A binder at this site has to satisfy a mixed surface, where helices and loops set charged groups beside aromatic rings and exposed backbone. Any polar group it covers gives up water and needs a partner in return. The target is a cell wall hydrolase SleB domain-containing protein, and the binder is a nanobody. Every verdict on binding is a prediction drawn from a computed structure, and nothing is measured.

Target sequence: MLTLTIYYEAGNQPTACKALVADTVINRMAQRKLTAEQVIRQKNQFEWIPVLLKQEKPYKRYVKLIRDKNPMTKQAIGESERLAKRALKKNYVPLYSGTYFQSKSEGVPKWYANPMYCGDLVFDNSSRE

Starting nanobody: QVQLQESGGGLVQPGGSLRLSCAASGFTFSHYYMSWVRQAPEKGLEWVSTISYDGDTTYYKDSVKGRFTVSRDNAKNTLYLQMNSLKPEDAAQYYCARLFRFAPVYGPDGISLRGQGTQVTVSS

Computed backbone of the complex, before any changes:
């Protein structure tokens, strides 16, 4: 679940920005006392959830991506997996403490107290959410 | 209603040109990366080209690079594909597609929405 979330939310973004997406999920897990899957499945959080999970199970989607003949697809899913595994390790320390991000193309919400930019994404680098 | 509608397909001779258009409605077009994908008979869906939400960055499958040009007009909510030097291997149903957020740009697996398609036929 976390691998696919990084892939669909930031798969064409720099590695550091993919890592911040992973950290957002980790920070939500700690803040809300939920598993990664429970955080990812929260209503209206990730567009790929309601669209793709009606079609097939996440494991089947993951297998399709790792078997893709396109080397850039393989690189993107492989990097997303590496970052997901790293973020789920017991002693992992997130790069930031916030729990919100969105596309710069949608603007920066006024309630982001401390906006932090990475690629095409903006993160709220704040723990008061 | 969220919709993508392709147009501009047709029959051309090898070496000919076509310009495909895709009208978007029901969502904020300028927020999304957009792609062209195609499907030939008895083949899977094949990625052709992608353009960033602001039009500043374009990506092409190697076999169409230099022959195809993707563009967009965010004021008209329209995506374009100019296809020059068409080959028989380019014959397919061509689809306009919207990507999830910032899904990878080099494949069909990042598609959140797809139109009905327009047919391109290349024959002498």
């Amino acid at each position: 679940m976390l691998t696919l979330t990084i892939y669909y939310e930031a798969g064409n973004q720099p590695t550091a920005c993919k890592a911040l997406v992973a950290d957002t999920v980790i920070n939500r897990m700690a803040q809300r006392k939920l598993t990664a899957e429970q955080v990812i499945r929260q209503k209206n959080q990730f567009e790929w959830i309601p669209v793709l999970l009606k079609q097939e199970k996440p494991y089947k989607r993951y297998v399709k991506l790792i078997r893709d003949k396109n080397p850039m697809t393989k690189q993107a899913i492989g990097e997303s997996e590496r970052l997901a595994k790293r973020a789920l390790k017991k002693n992992y320390v997130p790069l930031y403490s916030g729990t919100y991000f969105q596309s710069k193309s949608e603007g920066v919400p006024k309630w982001y107290a401390n906006p932090m930019y990475c690629g095409d994404l903006v993160f709220d680098n704040s723990s008061r959410e | 209603q969220v919709q993508l509608q392709e147009s501009g397909g047709g029959l051309v001779q090898p070496g000919g040109s076509l310009r495909l258009s895709c009208a978007a409605s029901g969502f904020t077009f300028s927020h999304y990366y957009m792609s062209w994908v195609r499907q030939a008979p008895e083949k899977g869906l094949e990625w052709v080209s992608t353009i960033s939400y602001d039009g500043d960055t374009t990506y092409y499958k190697d076999s169409v690079k230099g022959r195809f040009t993707v563009s967009r007009d965010n004021a008209k909510n329209t995506l374009y594909l100019q296809m020059n030097s068409l080959k028989p291997e380019d014959a397919a149903q061509y689809y306009c597609a919207r990507l999830f957020r910032f899904a990878p740009v080099y494949g069909p697996d990042g598609i959140s929405l797809r139109g009905q398609g327009t047919q391109v036929t290349v024959s002498s």

Residues are numbered sequentially along each chain, not by an antibody scheme. Each step makes a swap in the current lead, the best nanobody so far.

## Step 1: position 33

Q: How does predicted affinity change with p.Tyr33Ile?

A: It falls. This CDR1 swap trades an aromatic ring and its hydroxyl for a branched hydrocarbon. Neither version has a reliable placement on the target, so contacts cannot explain the drop.

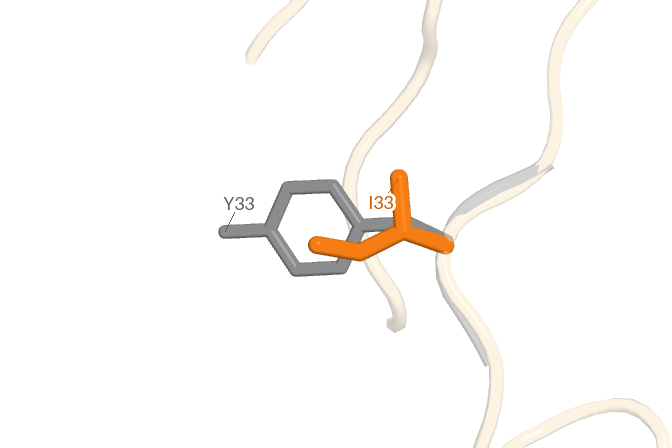
The p.Tyr33Ile swap, with the old side chain (gray) overlaid on the new pose (orange); target residues, blue in other close-ups, are too distant to draw. In every panel, a dashed line is a polar contact in that particular model; the discussion ignores those that don't recur across predictions.

## Step 2: position 110

Q: Might p.Gly110Trp make this a weaker binder in the model?

A: Yes, it is predicted to be weaker. A bulky ring replaces a flexible glycine in CDR3, but with no trustworthy pose before or after, the cause is unclear. The starting design remains the current lead.

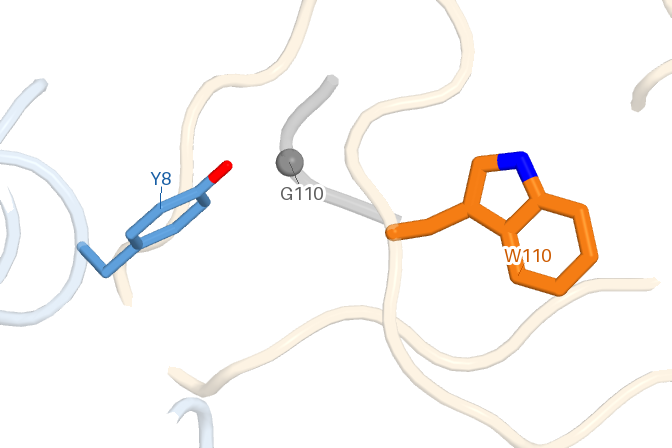
The p.Gly110Trp swap beside target Tyr8.

## Step 3: position 106

Q: In which direction does p.Tyr106Asp push predicted binding?

A: Sharply upward, and the nanobody now takes a credible pose. The new CDR3 aspartate hydrogen-bonds to the backbone of target Met72 and Thr73 and to the Thr73 side chain. It also rests against target Asn70 and Met72, with its own backbone bonded to Asn70.

Target Met72 and Thr73 lie in the first turn of a helix, where backbone NH groups typically lack partners. A carboxylate probably suits the spot because it caps them. The swap is kept.

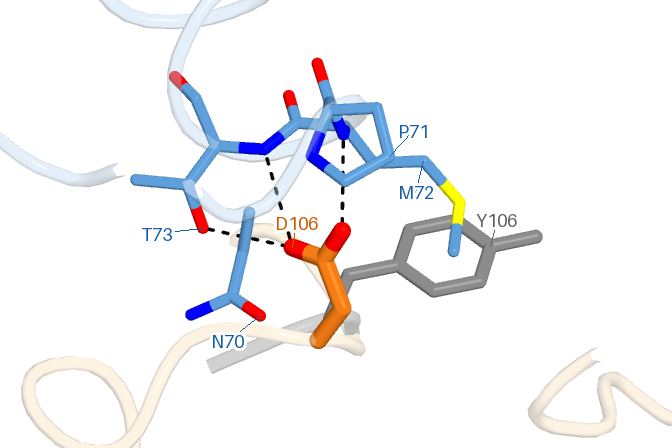
The p.Tyr106Asp swap with target Asn70, Pro71, Met72 and Thr73.

## Step 4: position 107

Q: Is p.Gly107Asp favourable or unfavourable for modelled binding?

A: Favourable. This CDR3 position keeps its backbone hydrogen bond to target Thr73, while the new side chain leans on that residue and hydrogen-bonds to target Tyr7. Binder Phe102 also gains packing against target Asn12.

These gains apparently outweigh two costs: the aspartate sits near the like charge of target Asp68, and binder Asp109 lets go of target Tyr8 and Leu65, though it also escapes Asp68. Asp107 joins the current lead.

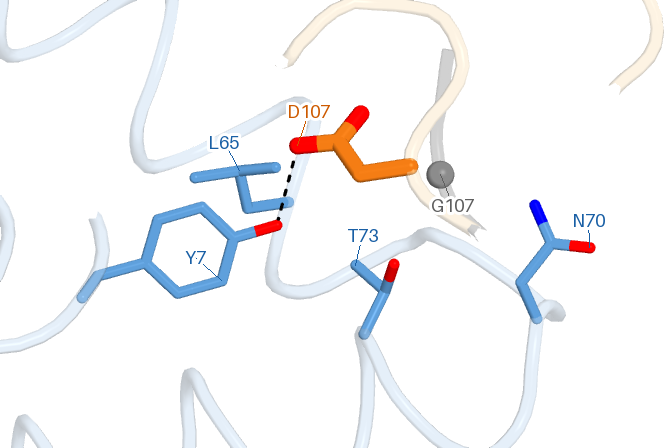
The p.Gly107Asp swap among target Tyr7, Leu65, Asn70 and Thr73.

## Step 5: position 33

Q: The p.Tyr33Leu variant and the current lead are predicted to bind about equally. True or false?

A: False; the variant is predicted to bind far worse. Binder Tyr33 lies against target Asn12 and hydrogen-bonds to target Asp120. Leucine has neither the flat ring nor the hydroxyl, which may be why the model no longer finds a dependable pose.

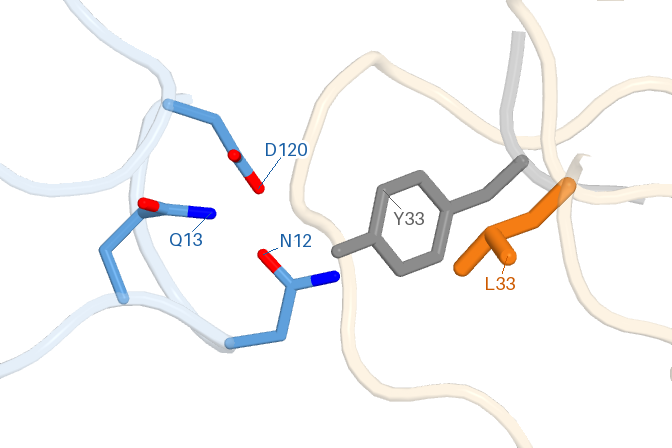
The p.Tyr33Leu swap near target Asn12, Gln13 and Asp120.

## Step 6: position 103

Q: What happens to predicted affinity with p.Ala103Leu?

A: It falls steeply. Ala103 in CDR3 touches target Tyr8 and pairs with it backbone to backbone. Leucine reaches target Tyr7 as well and keeps a backbone bond to target Asn12, but both it and binder Phe102 lose their main-chain bonds to Tyr8. The extra bulk probably pries the loop away.

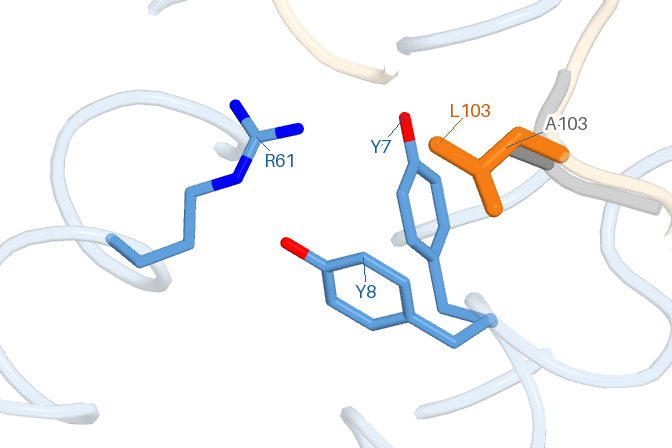
The p.Ala103Leu swap with target Tyr7, Tyr8 and Arg61.

## Step 7: position 102

Q: Could you tell me whether p.Phe102Thr weakens predicted binding?

A: Yes, greatly. Phe102 in CDR3 nestles among target Glu9, Ala10, Asn12, Gln13, Ser103, Asp120 and Leu121, while its backbone pairs with target Tyr8, Gly11 and Asn12. With threonine, the placement becomes uncertain altogether. The ring seems to be an anchor that a small, polar side chain cannot replace.

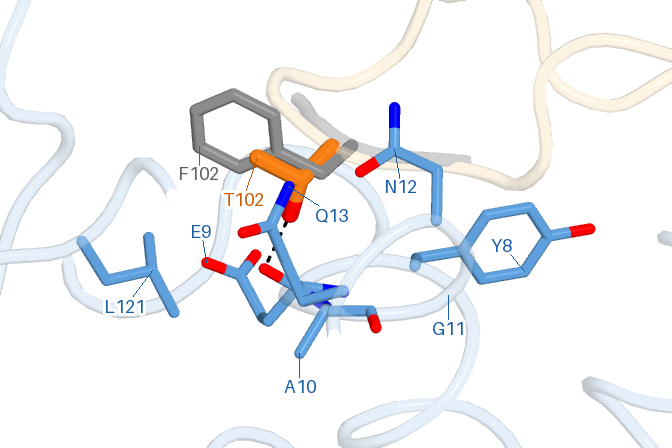
The p.Phe102Thr swap with target Tyr8 through Gln13 and Leu121.

## Step 8: position 31

Q: Which way does p.His31Lys move computed binding?

A: Downward. His31 in CDR1 lies against target Ser105 and Glu106, bonding to Ser105 through both backbone and side chain. Lysine retains the backbone bond and the Glu106 contact but loses the rest. Its positive charge beside a glutamate apparently does not make up for the ring's fit.

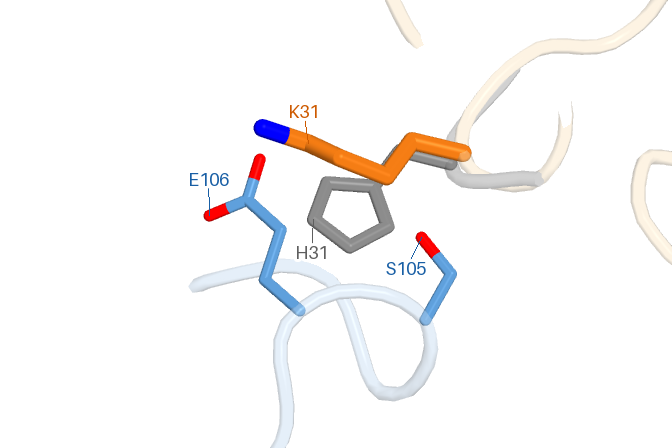
The p.His31Lys swap beside target Ser105 and Glu106.

## Step 9: position 106

Q: Would you call p.Asp106Ile favourable or unfavourable for predicted binding?

A: Strongly unfavourable. Isoleucine gives up the aspartate's bonds to target Asn70, Met72 and Thr73 and finds no lasting contact. Neighbouring contacts shift, and even a new salt bridge from binder Asp107 to target Arg61 does not compensate. This fits the idea of a helix cap.

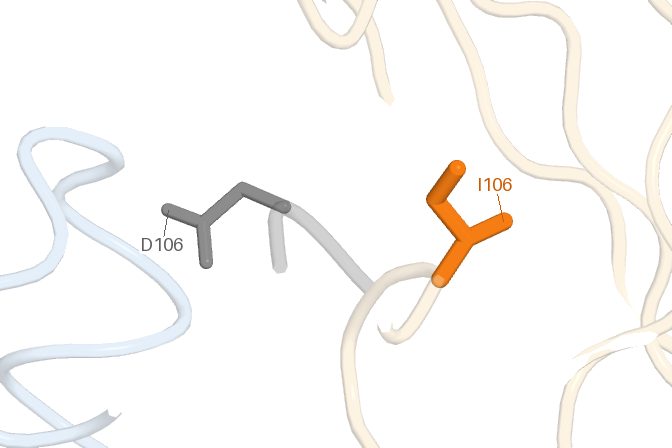
The p.Asp106Ile swap, with the old binder overlaid on the new pose and no target residue near enough to draw.

## Step 10: position 106

Q: The p.Asp106Val variant roughly matches the current lead in predicted affinity. True or false?

A: False; it is expected to bind far worse. Valine still touches target Asn70 and Met72 but makes none of the aspartate's hydrogen bonds, and some packing elsewhere is lost too. Simply occupying this spot appears not to be enough.

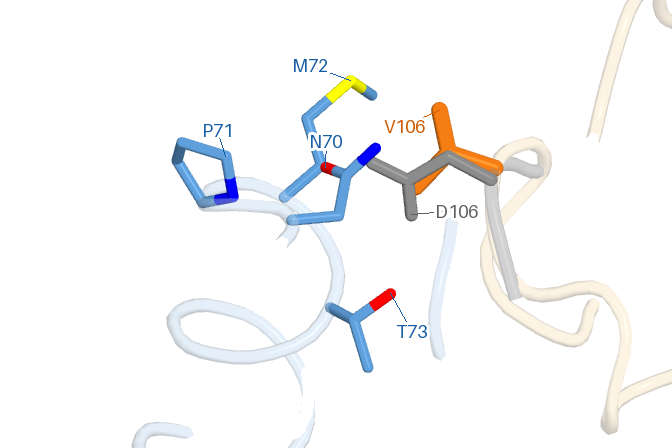
The p.Asp106Val swap with target Asn70, Pro71, Met72 and Thr73.

## Step 11: position 57

Q: How does predicted affinity respond to p.Thr57Arg?

A: It rises. Thr57 in CDR2 has no consistent partner, whereas the longer, positively charged arginine forms a salt bridge with target Asp120. That seems worth more than the contact lost between binder Tyr59 and target Met72. Arg57 is carried forward.

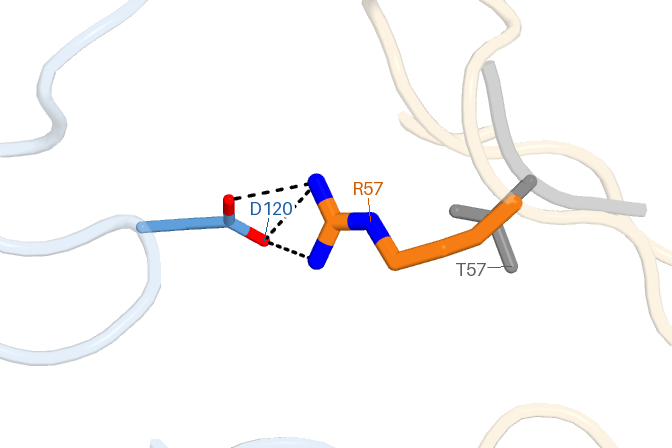
The p.Thr57Arg swap beside target Asp120.

## Step 12: position 107

Q: Might p.Asp107Glu give a weaker predicted binder?

A: Yes, a weaker one. Glutamate keeps the bonds to target Tyr7 and Thr73, adds packing against target Tyr7 and Leu65, and forms a salt bridge with target Arg61. Binder Tyr33 loses its packing against target Asp120, but on balance the contacts do not explain the decline. Asp107 stays.

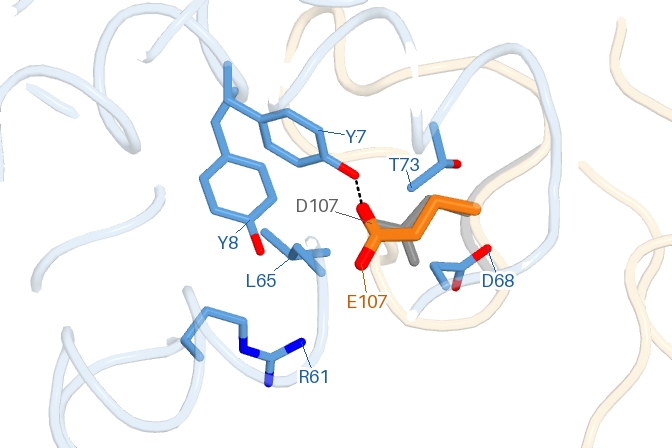
The p.Asp107Glu swap among target Tyr7, Tyr8, Arg61, Leu65, Asp68 and Thr73.

## Step 13: position 57

Q: In which direction does p.Arg57Tyr push modelled binding?

A: Downward. The salt bridge to target Asp120 disappears, and tyrosine finds no stable partner, while other contacts come and go across the interface. Since neither threonine nor tyrosine engages the target, charge combined with reach is the likely requirement.

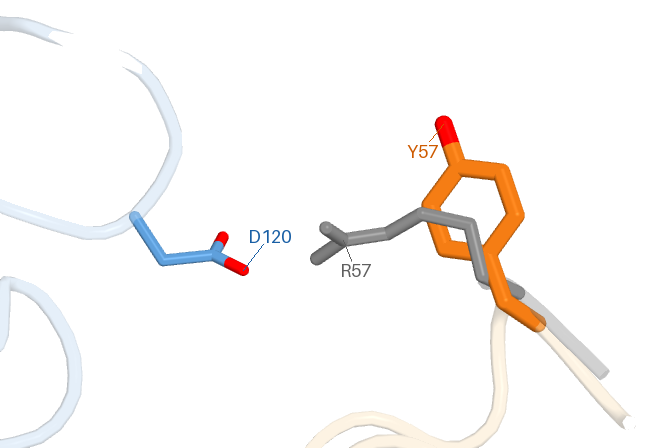
The p.Arg57Tyr swap beside target Asp120.

## Step 14: position 53

Q: Is p.Tyr53Pro predicted to be favourable or unfavourable for binding?

A: Unfavourable. Tyr53 in CDR2 rests on target Ser105 and Asp120 and hydrogen-bonds to the latter. Proline holds none of these contacts, and binder Tyr33 also stops packing against Asp120. The cause could be the missing ring, the missing hydroxyl or a constrained backbone.

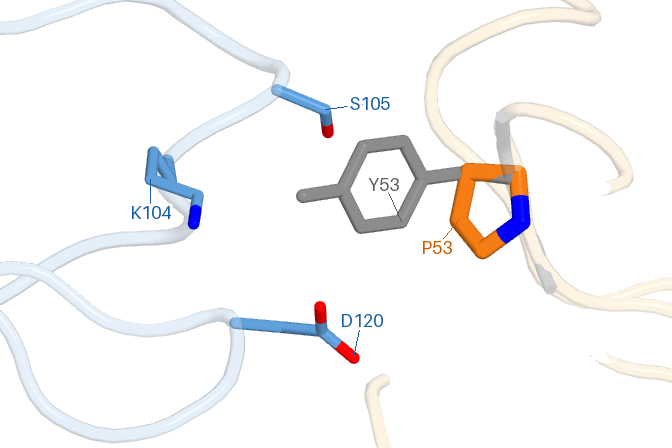
The p.Tyr53Pro swap near target Lys104, Ser105 and Asp120.

## Step 15: position 53

Q: The p.Tyr53Phe variant and the current lead bind about equally in the model. True or false?

A: True, about equally. Phenylalanine loses the hydrogen bond to target Asp120 but still lies against it and target Ser105. Set beside the proline result, this suggests that the ring matters more than the hydroxyl. The current lead keeps Tyr53.

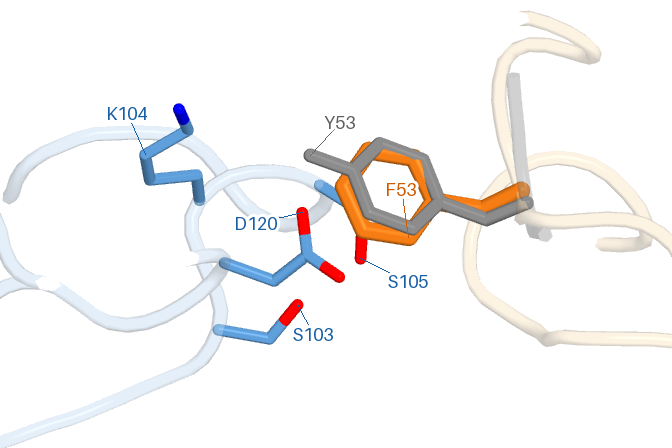
The p.Tyr53Phe swap with target Ser103, Lys104, Ser105 and Asp120.

## Step 16: position 106

Q: With binder Arg57 now in place, how does p.Asp106Ile change predicted affinity?

A: It falls steeply again. Isoleucine loses the aspartate's hold on target Asn70, Met72 and Thr73, and neighbouring CDR3 contacts slip. Binder Ile111 picks up target Tyr8 and Leu52, but neither that packing nor the arginine rescues the swap.

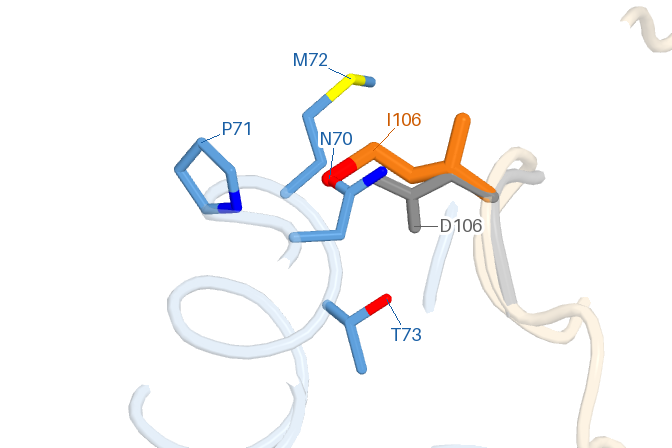
The p.Asp106Ile swap with target Asn70, Pro71, Met72 and Thr73.

## What this target wants

The best design is p.Thr57Arg + p.Tyr106Asp + p.Gly107Asp. It is predicted to bind far better than the start, with moderate confidence in the modelled interface.

Final sequence: QVQLQESGGGLVQPGGSLRLSCAASGFTFSHYYMSWVRQAPEKGLEWVSTISYDGDRTYYKDSVKGRFTVSRDNAKNTLYLQMNSLKPEDAAQYYCARLFRFAPVDDPDGISLRGQGTQVTVSS

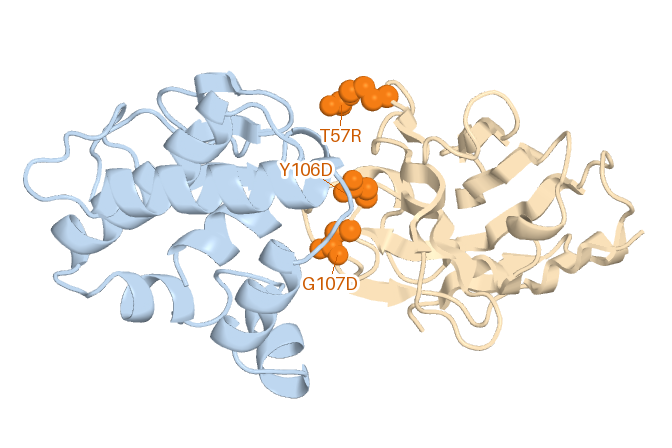
The final complex, with the target pale blue, the binder pale orange and the side chains that differ from the start as orange spheres.

The predictions favour an interface carried by CDR3. They call for an aromatic anchor at binder position 102 and a small residue at 103 that lets the backbones pair. Aspartate is preferred at 106, where it appears to cap a target helix, and at 107, where it bonds to target Tyr7.

Around that core, the predictions favour meeting target Asp120 with binder Tyr33, Arg57 and an aromatic ring at 53, while binder His31 holds target Ser105. They argue against branched hydrocarbons at binder positions 33 and 106, extra bulk at 103, a small polar residue at 102 and proline at 53. They also discourage lysine at 31 and glutamate at 107, even though each sits near an opposite charge on the target.